# Changing a minibinder against a Paenibacillus GGDEF protein

The target is a diguanylate cyclase (GGDEF) domain-containing protein from an unclassified Paenibacillus.

Target sequence: MTGDAVLKQVAGQTMLLAAGKGFAARYGGEEFAILYMGLEEDEVYRNVEEIREAVAAASYAELEGRGVTISVGLHRLHTSETKDMLFKKTDEALYAAKHSGKNRTVFI

Starting minibinder: MLSIKEQGKKYIKLFKRPLHFPMLNMDGSKSNPGEGAKLVFEVLDLLFEVFKNIKKYDKALEENGDDDDTEEALELYEKIVKYAKKFFKKINN

Predicted complex (target, then binder):
């Protein structure tokens, strides 16, 4: 559905805007993850919002007037948590973002 | 040049700072963690190895009156430094 060029464009925007702030990587087909170390919650929120807004505002030549948006699930990791708890919490936040209207960030 | 103890304590401080792990999904996609997630899982495995050894370190200090020069503490500095260096190599690669 989403073309390879669109995916590359969204990935490029994500990498560019996360640079110097977090490690960004493609997680799956149309999913990305960012690891932020040492930034306060408001700084992290601001950066993911910059990415979300940039993706929503961009033009995508292959989509003939259609836009692309992303939804973001965000969870602060505590050293007492397990990897499974991290993924569960992040998935819950992402699910909430997608099911409350998409094109938004949910923090849990 | 930092000793293993100094390196270990530096990484302990660094990995105790705030960490956030947002996931971003393109709207309208069917998304599952998949084969493209290998790098993310490798990075997280290394991160949680560092956490595991920091937990052991904190417990060892608590049990030993905060003596950070015990043989146990020195072994934990080595493990923490090892996994932290692998972690940073992976995210900078």
């Amino acid at each position: 559905m989403t073309g390879d060029a669109v995916l590359k464009q969204v990935a490029g925007q994500t990498m560019l805007l996360a640079a110097g702030k977090g490690f960004a990587a493609r997680y799956g087909g149309e999913e990305f993850a960012i690891l932020y170390m040492g930034l306060e919650e408001d700084e992290v929120y601001r950066n993911v919002e910059e990415i979300r807004e940039a993706v929503a505002a961009a033009s995508y030549a292959e989509l003939e007037g259609r836009g692309v948006t992303i939804s973001v699930g965000l969870h602060r990791l505590h050293t007492s948590e397990t990897k499974d708890m991290l993924f569960k919490k992040t998935d819950e936040a992402l699910y909430a973002a997608k099911h409350s209207g998409k094109n938004r960030t949910v923090f849990i | 040049m930092l000793s293993i103890k100094e390196q270990g304590k530096k990484y302990i401080k660094l990995f105790k700072r705030p960490l956030h792990f947002p996931m971003l999904n393109m709207d309208g996609s069917k998304s599952n963690p998949g084969e493209g997630a290998k790098l993310v899982f490798e990075v997280l495995d290394l991160l949680f190895e560092v956490f595991k050894n920091i937990k052991k370190y904190d417990k060892a200090l608590e049990e030993n009156g905060d003596d950070d020069d015990t043989e146990e503490a020195l072994e934990l500095y080595e493990k923490i430094v090892k996994y932290a260096k692998k972690f940073f190599k992976k995210i900078n690669n």

Every structure and outcome here is a computer prediction, not a lab measurement.

## Design 1: V43P

Is V43P, in the binder's second helix, a predicted upgrade on the starting sequence, our first reference?

Result: No, more of a sidegrade. Valine rests against target F23, while proline finds no lasting partner. Nearby, binder L39 loses target F23, binder F41 loses target F87, and binder A37 loses its backbone hydrogen bond to target Y27. Proline often disturbs helices, but new contacts from binder N25, M26 and D27 to target K98 may offset the cost. The reference keeps V43.

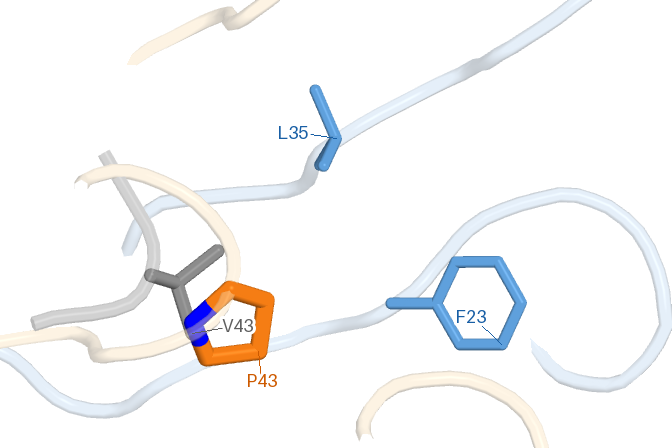
V43P near target F23 and L35, with the old side chain in gray, the new one in orange and target residues in blue. Dashes in these pictures mark polar contacts in a single prediction; the discussion ignores those that don't recur across predictions.

## Design 2: F51Y

Is the F51Y variant predicted to hold onto the target as well as the reference does?

Result: Yes, just as well. Either ring at this second-helix position lies against target L77 and T79. Tyrosine adds a hydroxyl group, but it makes no hydrogen bond to the target, so the shared aromatic ring probably does the work. F51 stays.

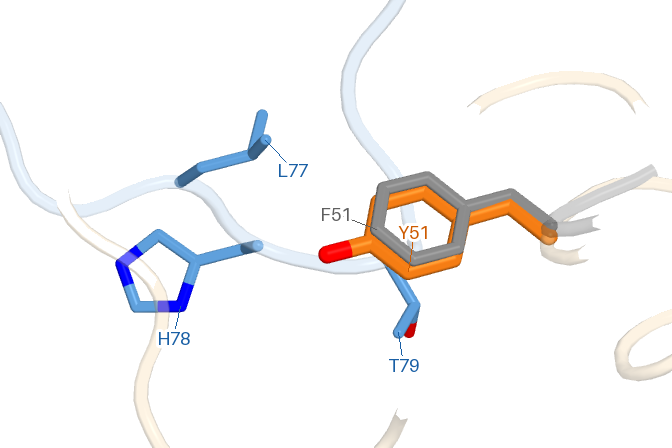
F51Y beside target L77, H78 and T79.

## Design 3: I91V

Gain, loss or no change in predicted binding from I91V?

Result: No change. Isoleucine in the binder's third helix sits against target F23, and valine, one carbon shorter, only grazes it. Close contact from this position seems to add little. The change is not carried forward.

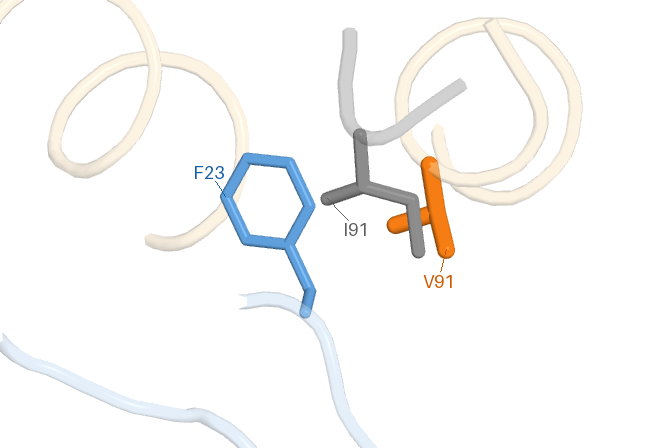
I91V next to target F23.

## Design 4: F41N

If F41N is the only difference from the reference, does predicted binding remain the same?

Result: No, it increases. Phenylalanine in the second helix leans on target Y27 and F87. Asparagine gives up those contacts and uses its small polar amide to hydrogen-bond with target K83.

Elsewhere, binder M23 reaches target A33, binder N25 meets target K98, and binder D27 forms a salt bridge with that same lysine. The benefit may come from the new hydrogen bond, from a resettling of the interface, or both. This design becomes the reference.

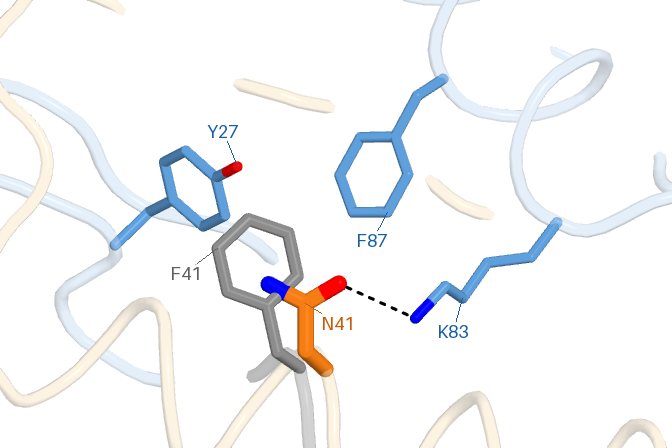
F41N among target Y27, K83 and F87.

## Design 5: L24E

Is L24E, on the binder's strand, predicted to be an upgrade?

Result: No, a downgrade. Leucine nestles among target F32, I34, I70 and V72, all hydrophobic. Glutamate still touches F32 and I70 and keeps the backbone bond to F32, but loses I34 and V72.

It does hydrogen-bond to target T14, and binder N25 and M26 add bonds to target K98. These apparently cannot repay the lost packing and the cost of putting a charge in oily surroundings. L24 stays.

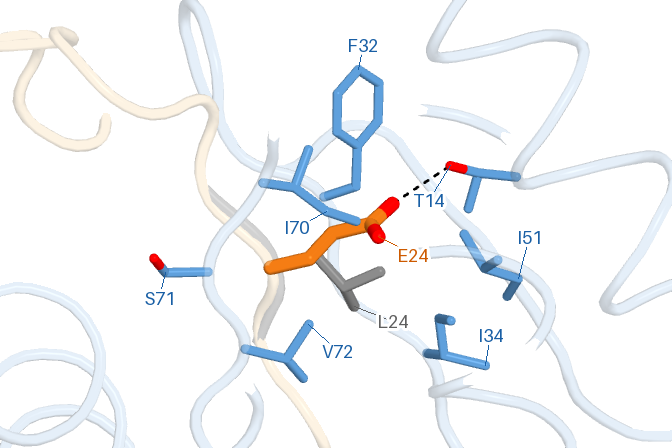
L24E surrounded by target T14, F32, I34, I70 and V72.

## Design 6: M23G

In the model, does the M23G variant still hold onto the target as well as before?

Result: No, it is predicted to hold on less well. Methionine extends from the binder's strand to target Y27, A33 and T90. Glycine has no side chain and retains only the backbone hydrogen bond to target G73.

Binder N25 also loses its hydrogen bond to target E31, and binder V40 leaves target A33, although binder K55 gains a bond to the backbone of target T79. An unfilled space and a floppier strand are likely causes of the drop. The reference keeps M23.

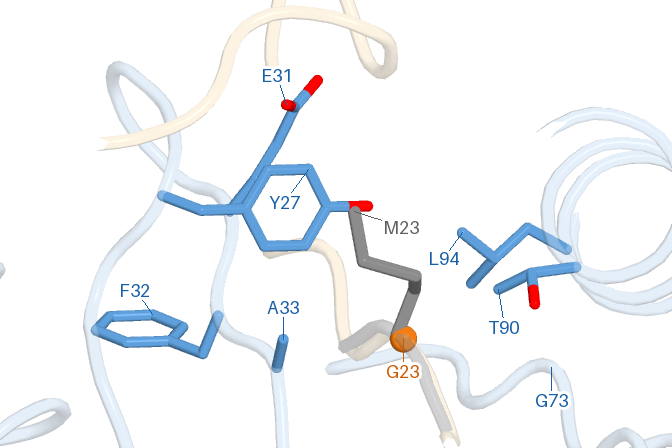
M23G with target Y27, A33, G73 and T90.

## Design 7: A37Q

Does the prediction show a gain, a loss or no change from A37Q?

Result: No change. Alanine in the second helix touches target Y27 and shares a backbone hydrogen bond with it. Glutamine does both too, and its longer polar side chain finds no additional partner. The position seems to have room to spare, and A37 is retained.

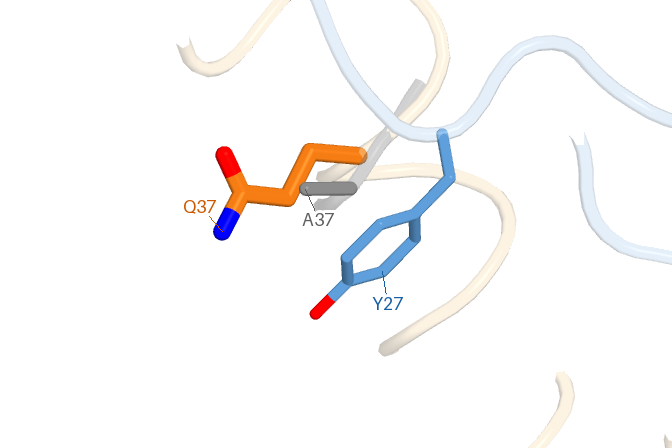
A37Q alongside target Y27.

## Design 8: L19F

With L19F as the only difference from the reference, is binding expected to remain the same?

Result: No, it is expected to increase. In the reference, this strand leucine contacts target M37 and pairs its backbone with target L77. Phenylalanine preserves both interactions and also presses against target L35 and L77.

The broader ring plausibly covers this hydrophobic patch more fully. The improvement comes even though binder D27 loses its salt bridge to target K98. L19F joins F41N in the new reference.

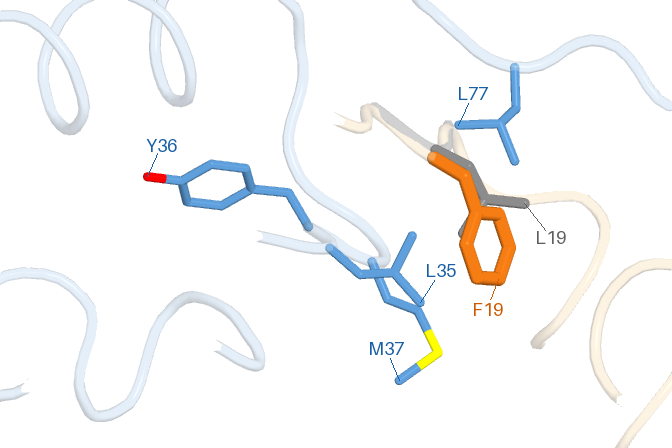
L19F near target L35, Y36, M37 and L77.

## Design 9: M1H

Is M1H an upgrade in the model?

Result: No, it comes out as a sidegrade. This is the loop at the very start of the binder, and neither methionine nor histidine stays in touch with the target. That probably explains why the swap matters so little. The reference is unchanged.

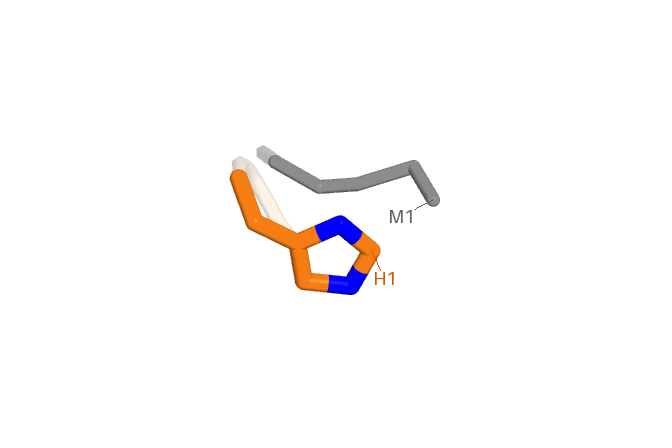
M1H, with no target residue near enough to be drawn.

## Design 10: M26I

Is the M26I variant expected to hold the target as well as the reference does?

Result: Yes, about equally well. Methionine on the strand reaches target T2, L7, V10, E30 and F32. The shorter, branched isoleucine lets go of T2 and L7 but keeps the others, along with the backbone bond to E30. Methionine's extra reach appears dispensable, though with nothing gained, M26 stays.

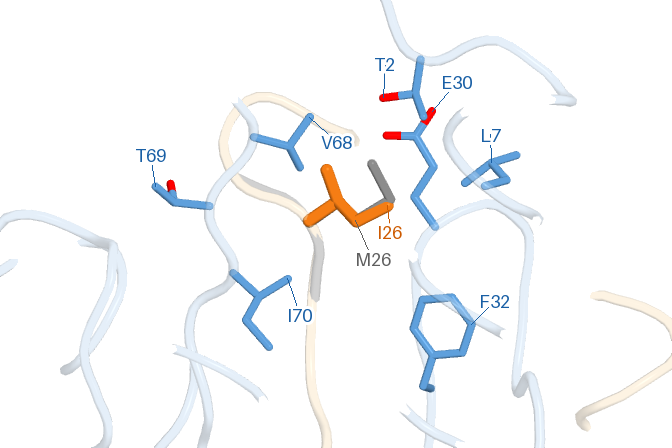
M26I with target T2, L7, E30 and F32.

## Design 11: P22A

Gain, loss or no change in computed binding from P22A?

Result: Gain. Proline in the middle of the binder's strand touches target I34, Y36, V48 and L74, whereas alanine keeps only the backbone bond to I34. Binder N41 now meets target F87 and binder L44 meets target L35, while binder F21 loses a hydrogen bond from its backbone to target T90.

The contacts alone do not explain the gain. Proline restricts the backbone and lacks an amide hydrogen, so alanine may let the strand pair more comfortably. P22A is carried into the reference.

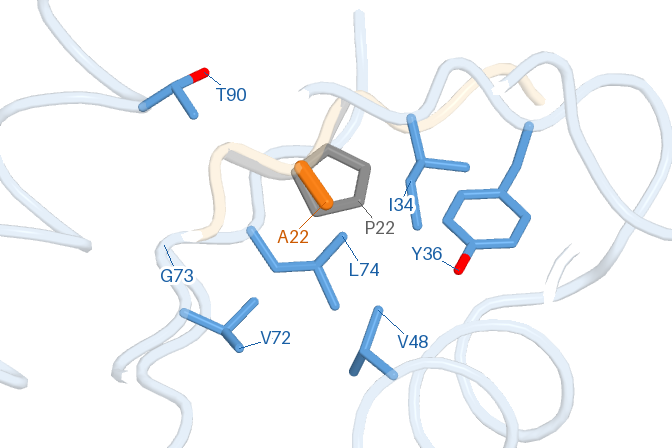
P22A among target I34, Y36, V48 and L74.

## Design 12: R17Q

If only R17Q separates a design from the reference, does modelled binding stay the same?

Result: Yes, it stays about the same. In the loop leading into the strand, arginine and glutamine each lie against target G38. Arginine makes no salt bridge to the target here, which may be why its charge can go unmissed. R17 remains.

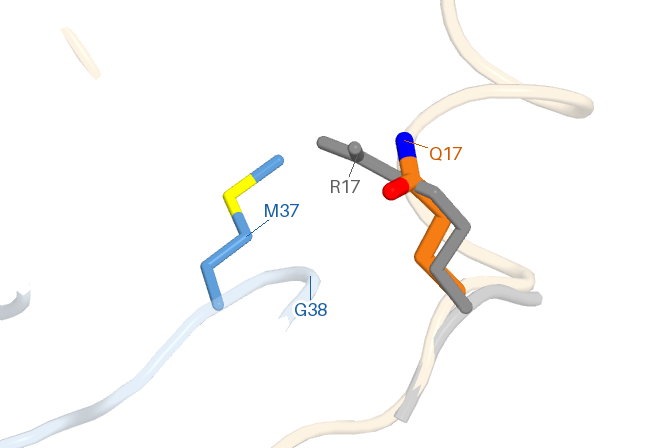
R17Q beside target M37 and G38.

## Design 13: H20Y

Is H20Y a predicted upgrade?

Result: No, more of a sidegrade. Histidine on the strand contacts target Y36, V44 and R76 and pairs its backbone with Y36. Tyrosine keeps all of that and adds target E41 and F107, while binder P18 loses its contact with target R76. The added contacts may be too slight to matter, or that loss may cancel them. H20 stays.

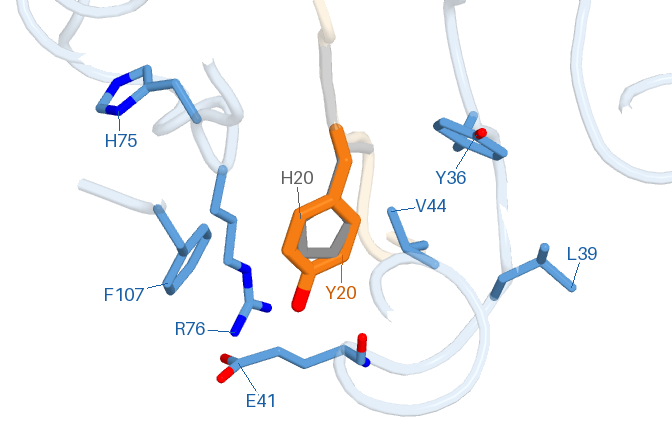
H20Y with target Y36, E41, V44, R76 and F107.

## Design 14: A22R

Is the A22R variant predicted to hold on as well as the reference?

Result: No, its predicted hold is far weaker. Arginine keeps the strand's backbone bond to target I34, pushes in among target I34, Y36, V48, V72 and L74, and hydrogen-bonds to Y36. Binder P18 and H20 pick up target L39, and binder M26 reaches target V68. However, binder L44 loses target L35, and binder F88 loses target M37.

A long, charged side chain in this largely hydrophobic space probably costs much to bury and shifts the binder. Both proline and arginine touch more of the target here than alanine, and both fare worse. The reference keeps A22.

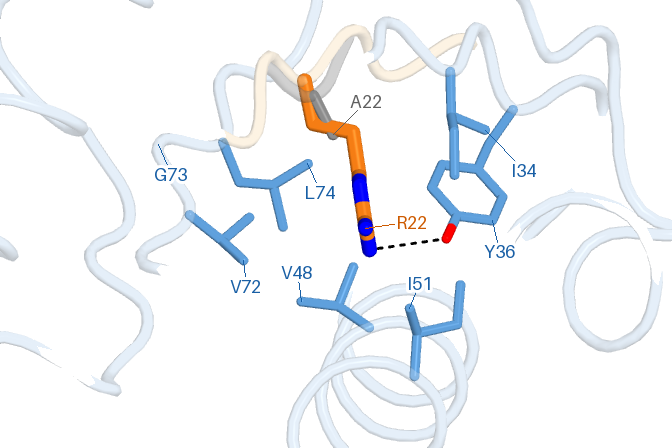
A22R among target I34, Y36, V48, V72 and L74.

## Design 15: H20F

Gain, loss or no change in predicted binding from H20F?

Result: No change. Phenylalanine preserves the strand's backbone bond to target Y36 and histidine's contacts with target Y36, V44 and R76, then adds target E40, E41 and F107. As with tyrosine, a larger footprint brings no clear benefit. Any of these rings seems adequate, and H20 is retained.

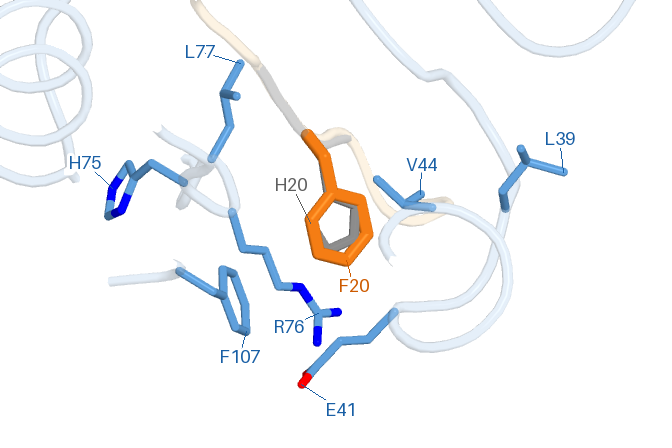
H20F near target E41, V44, R76 and F107.

## Design 16: G36K

If G36K is the sole change to the reference, does computed binding remain the same?

Result: Yes, it remains about the same. Glycine in the second helix just brushes target R26 and Y27. Lysine brings its positive charge near the equally positive R26. Binder M23 also loses target A33, and binder S31 loses a hydrogen bond to target E31. These shifts look unfavorable and do not account for the even outcome. G36 stays.

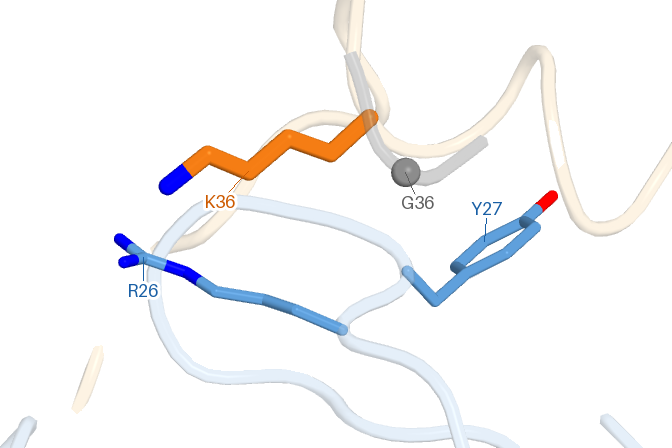
G36K beside target R26 and Y27.

## Design 17: D45E

Is D45E expected to be an upgrade?

Result: No, a sidegrade. Aspartate in the second helix lies against target K83 and forms a salt bridge with it. Glutamate, one carbon longer, keeps the contact but not the bridge. That particular charge pairing seems to contribute little, perhaps because water competes for it. The reference retains D45.

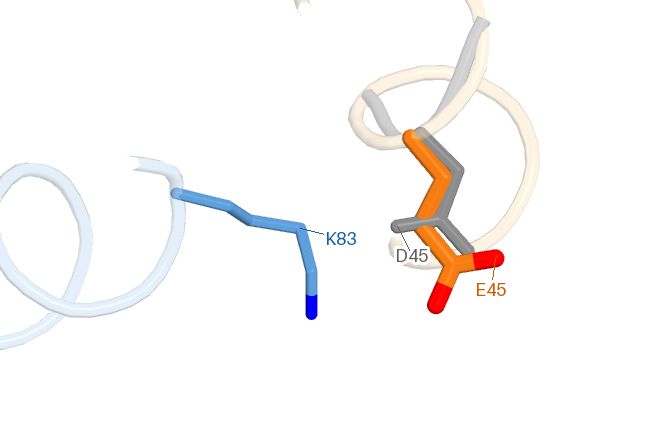
D45E next to target K83.

## Design 18: L44Y

In the prediction, does the L44Y variant hold onto the target as well as before?

Result: No, its modelled hold is weaker. Leucine in the second helix fits against target L35, K83, L86 and F87. Tyrosine keeps all but L86, while binder N41 comes away from target F87 and binder D45 no longer rests against target K83. The bulkier, polar-tipped ring may wedge this part of the helix outward. L44 stays.

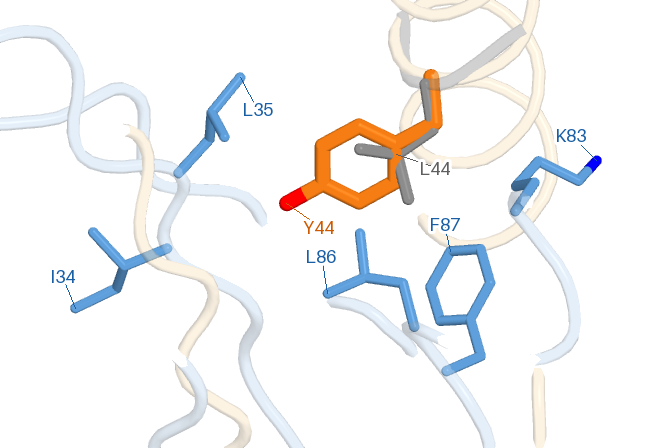
L44Y among target L35, K83, L86 and F87.

## The combined changes: F41N, L19F and P22A

The best design overall is design 11, which carries F41N, L19F and P22A. It is predicted to bind far better than the starting minibinder, and its interface is modelled with confidence.

Final sequence: MLSIKEQGKKYIKLFKRPFHFAMLNMDGSKSNPGEGAKLVNEVLDLLFEVFKNIKKYDKALEENGDDDDTEEALELYEKIVKYAKKFFKKINN

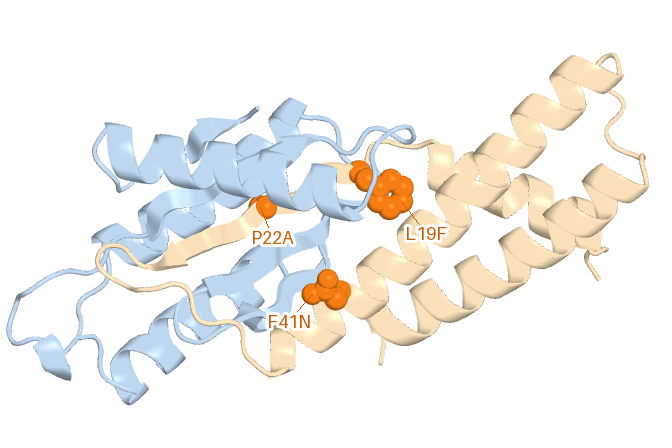
The whole final complex, with the target in pale blue, the binder in pale orange and the side chains changed by L19F, P22A and F41N as orange spheres.

## What this target wants from a binder

The predictions favor a strand, binder positions 19 to 26, whose backbone pairs with the target on both sides. Position 19 does better with phenylalanine than leucine against target M37 and L77. Position 22 does best with small alanine. Positions 23 and 24 favor hydrophobic side chains, with methionine reaching target Y27, A33 and T90, and leucine among target F32, I34, I70 and V72. Position 20 accepts histidine, tyrosine or phenylalanine, and position 26 takes methionine or isoleucine.

On the second helix, the predictions favor asparagine over phenylalanine at 41, near target K83, and leucine over tyrosine at 44. Binder F21, D27 and F48 also make broad contact, though no change tests them. The swaps tried at binder positions 1, 17, 36, 37, 43, 45, 51 and 91 make little difference.

The choices to avoid are proline and especially arginine at 22, glycine at 23, a negative charge at 24 and a bulky tyrosine at 44. Extra contacts alone are a poor guide, because predicted binding seems to depend more on whether each side chain's size and polarity suit its surroundings.